Researcher: The target is a bacterial ABM domain-containing protein, with the sequence MIERHVTFNVIPGKEKDFETLFKEEYSIAMSRQPGFGSVTLLKEHEKEAVYQMVIRFQSLETAAAWRDPADQKALSPKIKALYKESTVQVYEVITQKIAS

The starting nanobody, numbered sequentially along its chain like the target, is QVQLQESGGGLVQPGGSLRLSCAASGSISSNNLMGWYRQTPGNQRELVATILRGGGAEYADSLKGRFTISRENAENTVYLQMNSLKPEDTAIYYCKYVEFLPFDEDIDYWGQGTQVTVSS

This is the structural model for those sequences.
Amino acid sequence: MIERHVTFNVIPGKEKDFETLFKEEYSIAMSRQPGFGSVTLLKEHEKEAVYQMVIRFQSLETAAAWRDPADQKALSPKIKALYKESTVQVYEVITQKIAS
Amino acid sequence: QVQLQESGGGLVQPGGSLRLSCAASGSISSNNLMGWYRQTPGNQRELVATILRGGGAEYADSLKGRFTISRENAENTVYLQMNSLKPEDTAIYYCKYVEFLPFDEDIDYWGQGTQVTVSS
Repeated sequence: MIERHVTFNVIPGKEKDFETLFKEEYSIAMSRQPGFGSVTLLKEHEKEAVYQMVIRFQSLETAAAWRDPADQKALSPKIKALYKESTVQVYEVITQKIAS
Repeated sequence: QVQLQESGGGLVQPGGSLRLSCAASGSISSNNLMGWYRQTPGNQRELVATILRGGGAEYADSLKGRFTISRENAENTVYLQMNSLKPEDTAIYYCKYVEFLPFDEDIDYWGQGTQVTVSS
């Protein structure tokens, strides 16, 4: 399993648009893709307009292909219009414990 | 810009072994995935194996145990050791390089392919 951490510096004043687009459109489109594990949007608690998208994929192959579907391509420009800068880190998932 | 050069393909008898190499050159990032895919006539390319720069590897389920992927990061080279080769392994083997970039900006690069033929 692979986890992709994408940090976004959102344009000031567009925070709610970013959150809404993510919650109502982008996360839903992601959840339909093969090999999707989970997606979480985090807001940094002390910094203005700093967010992190945390995506988990079941395989390296699906992590490499996730941007290809038409739904993702249609949403990409809408999301890109809302942030100034972005960075990425990629992690292997070594262990996970979920409350039962 | 990344260029990929595959080598090590050829003709081998069933039960034999081959080692494929793929050297990446150009603007190599520290945040990449390399791997091997194969293609037979009339079919789509299928995953063989992938490996992260840190060493985490994945294999197609049917090939695990016979094929081993490894990489040498100092030379940006990925290897595929293929053992116990069968006629059904006959295919063009393609090297793939994925540069991980922010959001959805990842870039894929493909090699030209190297032919592997397993025949008596």

Modeller: All structures and binding outcomes here are computed predictions, not measurements.

Researcher: The first step is E58Y, in the binder's CDR2. Glu58 lies against target Ser59 and Leu60 and hydrogen-bonds to the Leu60 backbone. What happens?

Modeller: Predicted binding is much weaker. Tyrosine only grazes target Glu61, and the hydrogen bond is gone. The rigid ring probably cannot reach the backbone as glutamate does.

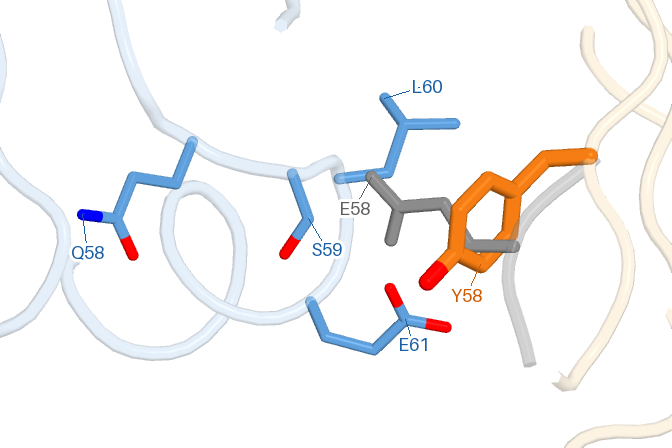
E58Y beside target Ser59, Leu60 and Glu61, with the old side chain gray, the new one orange and target residues blue. In every panel, a dashed line is a polar contact in that particular model; only those that persist from model to model count as bonds in the text.

Researcher: What about L33Q/G56S/L101F/D108Y? On the target, Leu33 contacts Leu60, Gly56 skims Leu60 and Glu92, Leu101's backbone bonds to Arg4, and Asp108 pairs with Arg67.

Modeller: That is a large predicted loss. Gln33, Ser56 and Tyr108 all find hydrogen bonds, but the Arg4 bond and Asp108's salt bridge disappear. Those may matter more, though no single edit can be blamed.

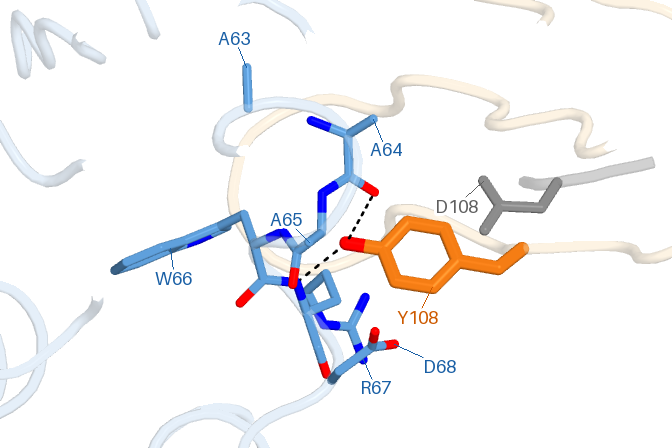
D108Y with target Ala64, Arg67 and Asp68.

Researcher: And G56E/D108E, again replacing the glycine near target Glu92 and the aspartate paired with target Arg67?

Modeller: The design is predicted to bind worse. Glu56 puts a negative charge beside Glu92, while the longer Glu108 misses Arg67. Repulsion, the lost salt bridge or both could be responsible.

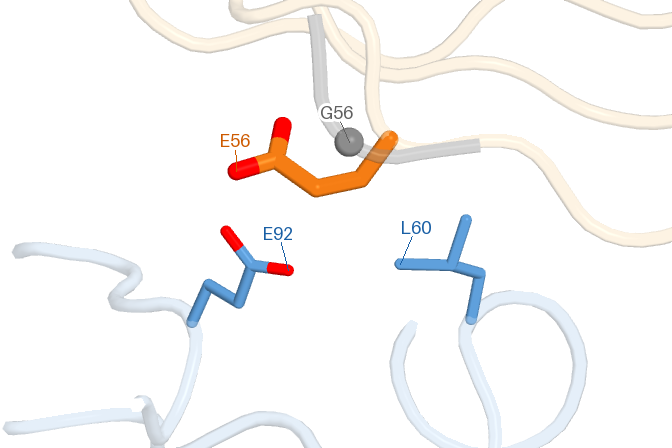
G56E near target Leu60 and Glu92.

Researcher: Next is L33R/D104E/D106N/I107V. Leu33 meets target Leu60. In CDR3, Asp104 contacts target Trp66, Gln72, Ser76 and Lys80, Asp106 forms salt bridges with Arg4 and Arg67, and Ile107 brushes Arg67.

Modeller: Predicted binding is reduced. Arg33 gains a salt bridge to target Glu61, but Glu104 makes only faint contact, and neutral Asn106 keeps just a backbone bond to Arg67. The lost CDR3 charge pairs plausibly outweigh the new one.

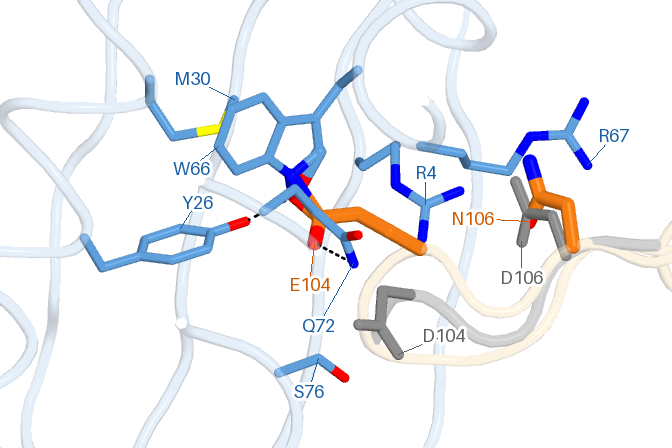
D104E and D106N among target Arg4, Trp66, Arg67, Gln72 and Ser76.

Researcher: How does P102F fare? This CDR3 proline rests on target Ser86 and Thr87.

Modeller: It is predicted to diminish binding sharply. Phenylalanine finds little to touch, and binder Leu101 loses its bond to target Arg4, as does Asp106 its salt bridge to Arg67. A bulky ring here seems to disturb the surrounding loop.

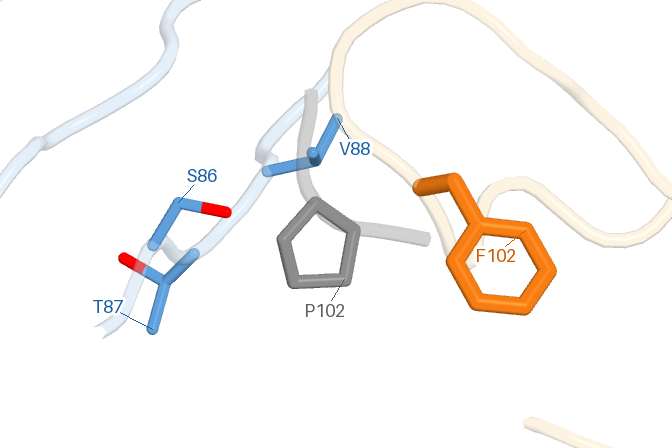
P102F beside target Ser86, Thr87 and Val88.

Researcher: Now G56Y/D104F. Gly56 hardly reaches the target, while Asp104 lies on target Trp66, hydrogen-bonds to Gln72 and Ser76 and pairs with Lys80.

Modeller: Predicted binding is stronger, and this becomes the best design so far. Tyr56 covers target Ile2, Leu60 and Glu92 and bonds to the Met1 backbone. Phe104 settles among target Arg4, Ile55, Phe57, Trp66 and Arg67. Burying nonpolar surface likely repays the lost polar bonds, though this step cannot divide the credit.

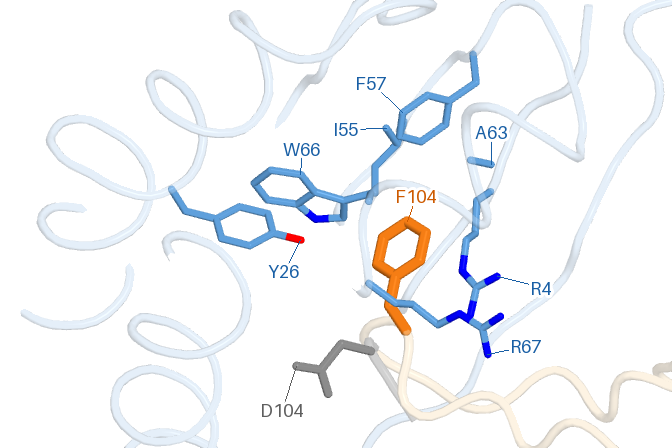
D104F among target Arg4, Ile55, Phe57, Trp66 and Arg67.

Researcher: From that design, what does Y56N do, replacing the ring that spans target Met1, Ile2, Leu60 and Glu92?

Modeller: It gives a predicted loss. Asparagine hydrogen-bonds to Glu92 but reaches none of the others, suggesting that tyrosine's broad coverage is worth more than one local polar bond.

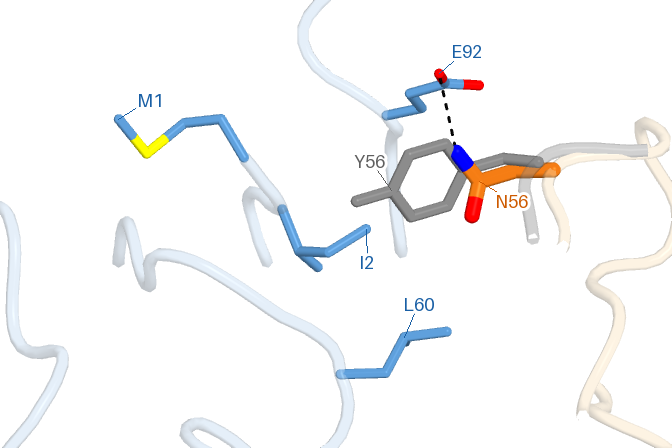
Y56N with target Met1, Ile2, Leu60 and Glu92.

Researcher: Consider T50M/L101Y/P102Y/D108S. Thr50, in CDR2, grazes target Leu60. Leu101's backbone bonds to target Arg4, Pro102 lies along Ser86 to Val88, and Asp108 pairs with Arg67.

Modeller: The design is predicted to bind far worse. The binder shifts position. Met50 reaches target Leu60 and Glu61, but neither tyrosine sits snugly and Ser108 has no lasting contact. A ring at 102 may again be disruptive, though it is one of four edits.

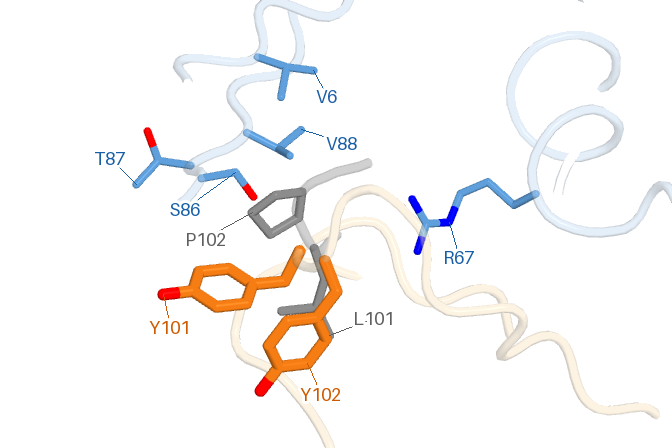
P102Y and L101Y near target Val6, Arg67, Ser86, Thr87 and Val88.

Researcher: What about F104Q? Phe104 nestles against target Arg4, Ile55, Phe57, Trp66 and Arg67.

Modeller: Predicted binding is weaker. Glutamine keeps only Trp66 and Arg67. A polar amide probably cannot replace the ring against hydrophobic Ile55 and Phe57.

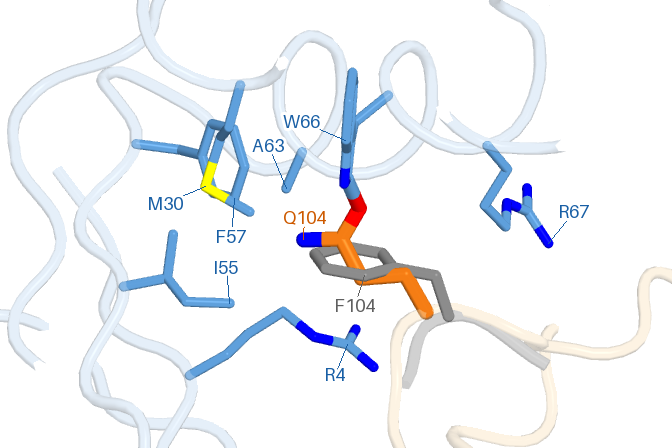
F104Q among target Arg4, Ile55, Phe57, Trp66 and Arg67.

Researcher: And E58V, at the glutamate that contacts target Ser59 and bonds to the Leu60 backbone?

Modeller: Predicted binding is reduced. Valine scarcely reaches Leu60 and cannot hydrogen-bond through its side chain. Binder Leu47 also leaves target Glu61. Together with the tyrosine result, this suggests that glutamate's reach and acceptor group both matter.

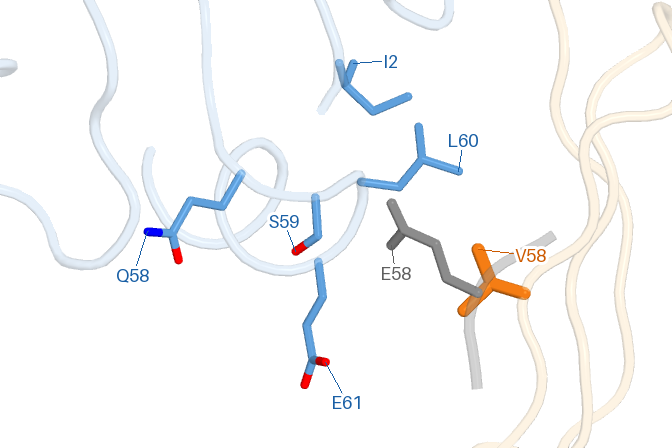
E58V near target Ser59, Leu60 and Glu61.

Researcher: Then E105Q. Glu105, in CDR3, leans on target Lys80 and forms a salt bridge with it.

Modeller: Predicted binding is essentially unchanged. Glutamine still lies against Lys80 and hydrogen-bonds to it, so the charge seems dispensable. The best design so far keeps Glu105.

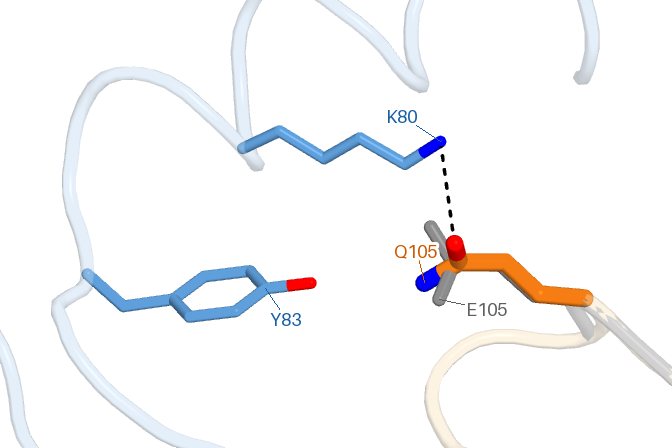
E105Q with target Lys80 and Tyr83.

Researcher: How about F103L? This CDR3 ring sits among target Phe8, Tyr26, Met53, Ser76 and Ile79.

Modeller: It is predicted to boost binding and joins the best design so far. Leucine contacts target Phe8, Ile79, Lys80 and Tyr83, and its backbone bonds to Gln72. A smaller hydrophobic side chain may fit this pocket more comfortably.

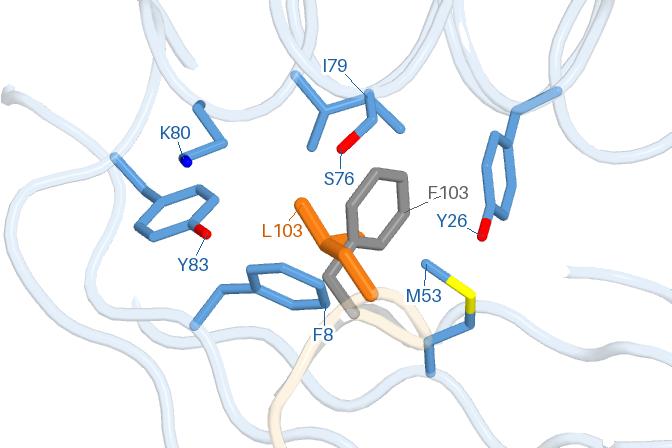
F103L among target Phe8, Tyr26, Met53, Ile79, Lys80 and Tyr83.

Researcher: What does I107V do? Ile107 has no persistent target contact in this design.

Modeller: Predicted binding stays about level, and Ile107 is kept. Valine makes no stable contact either, so removing a methyl group probably matters little.

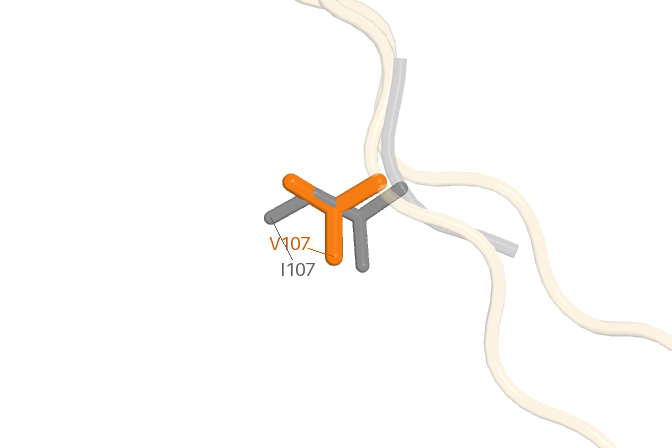
I107V, with no target residue near enough to draw.

Researcher: Take E99K/F100I/L101R/P102G, all in CDR3. Glu99 stays clear of the target, Phe100 contacts target Arg4 and Val90, Leu101 skims Arg4 and Val88, and Pro102 lies along Ser86 to Val88.

Modeller: Predicted binding is improved, and all four enter the best design so far. Gly102's backbone bonds to Arg4 and Ile100 keeps Val90, while Lys99 and Arg101 add little or no contact. The binder's framework Tyr37 and Leu47 now meet target Glu61. Glycine may let the loop settle, but its share is not isolated.

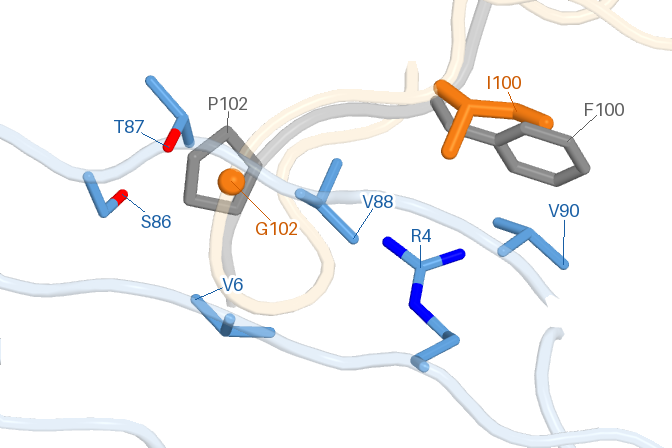
P102G and F100I near target Arg4, Ser86, Thr87, Val88 and Val90.

Researcher: What of K96T? Lys96, at the base of CDR3, sits close to the similarly charged target Arg67.

Modeller: Predicted binding is far weaker. Threonine removes the apparent repulsion but makes no lasting contact, and binder Tyr37 loses target Glu61. Lysine might support the loop's shape, but its target contacts do not explain this result.

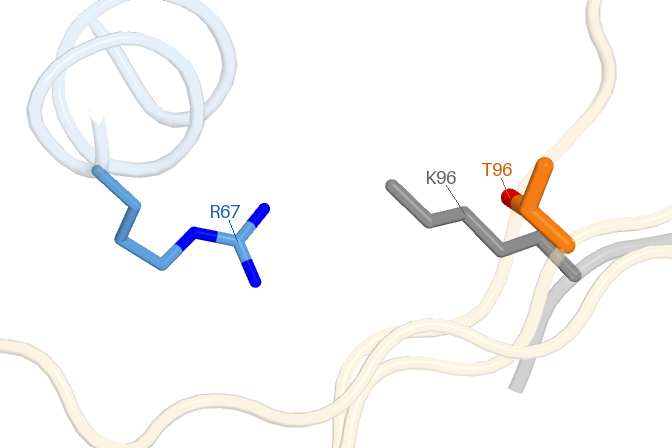
K96T near target Arg67.

Researcher: Now E58M/I100V/E105Y/D106N. Glu58 bonds to the target's Leu60 backbone and Ile100 touches Val90. Glu105 engages target Lys80 and Tyr83, and Asp106 engages Arg4 and Arg67.

Modeller: The predicted loss is large. The binder has no reliable placement, so new contacts cannot be described. Removing three acidic side chains with target partners is a plausible cause, but their effects cannot be separated.

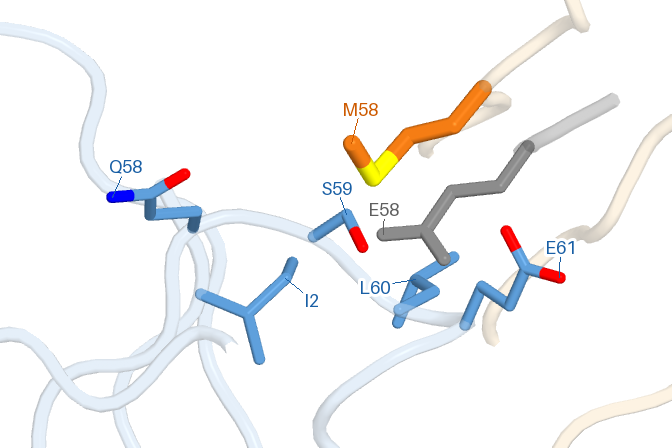
E58M near target Ser59, Leu60 and Glu61.

Researcher: And R101L? Arg101 only brushes target Arg4 and Val88.

Modeller: The design is predicted to bind much worse. Leucine is just as loosely engaged, but binder Phe104 slips from target Arg4, Ile55 and Ala63. Arginine may help position this version of the loop, since direct contacts do not account for the loss.

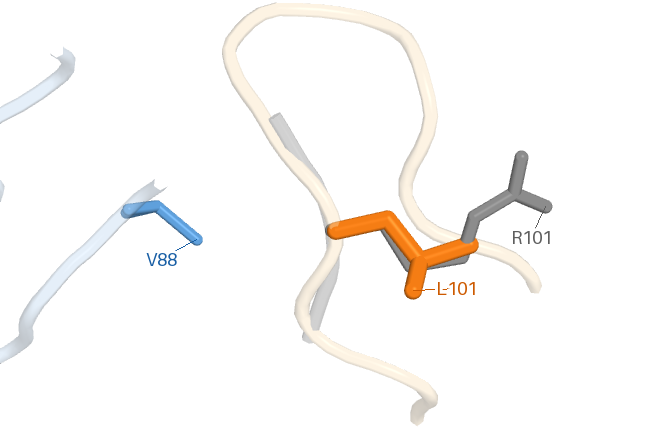
R101L beside target Val88.

Researcher: Which design is best overall?

Modeller: The one carrying G56Y/E99K/F100I/L101R/P102G/F103L/D104F. It is predicted to bind far better than the start, with a confidently modelled interface. Its sequence is QVQLQESGGGLVQPGGSLRLSCAASGSISSNNLMGWYRQTPGNQRELVATILRGGYAEYADSLKGRFTISRENAENTVYLQMNSLKPEDTAIYYCKYVKIRGLFEDIDYWGQGTQVTVSS

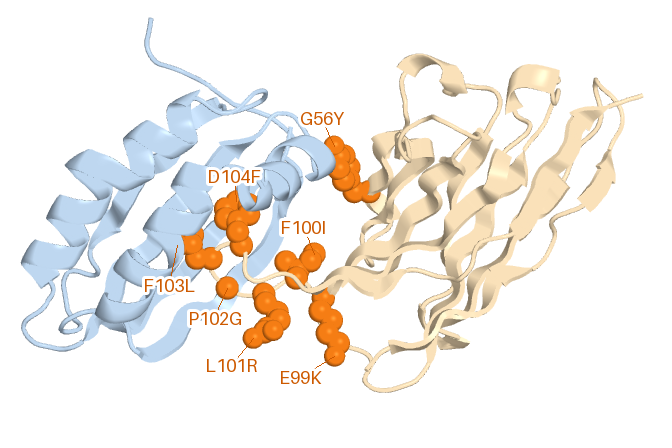
The final complex, with the target pale blue, the binder pale orange and side chains that differ from the start as orange spheres.

Researcher: What does this target want from a binder?

Modeller: The predictions favor a hydrophobic CDR3 tip, with leucine at 103 among target Val6, Phe8, Tyr26, Met53 and Ile79, and phenylalanine at 104 against Ile55 and Trp66. In CDR2, they favor tyrosine at 56 over target Ile2, Leu60 and Glu92, and glutamate at 58 bonding to the Leu60 backbone.

Aspartates at 106 and 108 suit target Arg4 and Arg67, although they were only replaced alongside other edits. The same caution applies to Ile100 on target Val90 and to Gly102. Glutamate or glutamine serves at 105, and isoleucine or valine at 107.

The predictions argue against bulky rings at 102 and small or polar replacements for the rings at 56 and 104, and probably against a negative charge beside target Glu92. They also favor keeping binder Lys96 and Arg101, which appear to matter far more than their sparse target contacts suggest.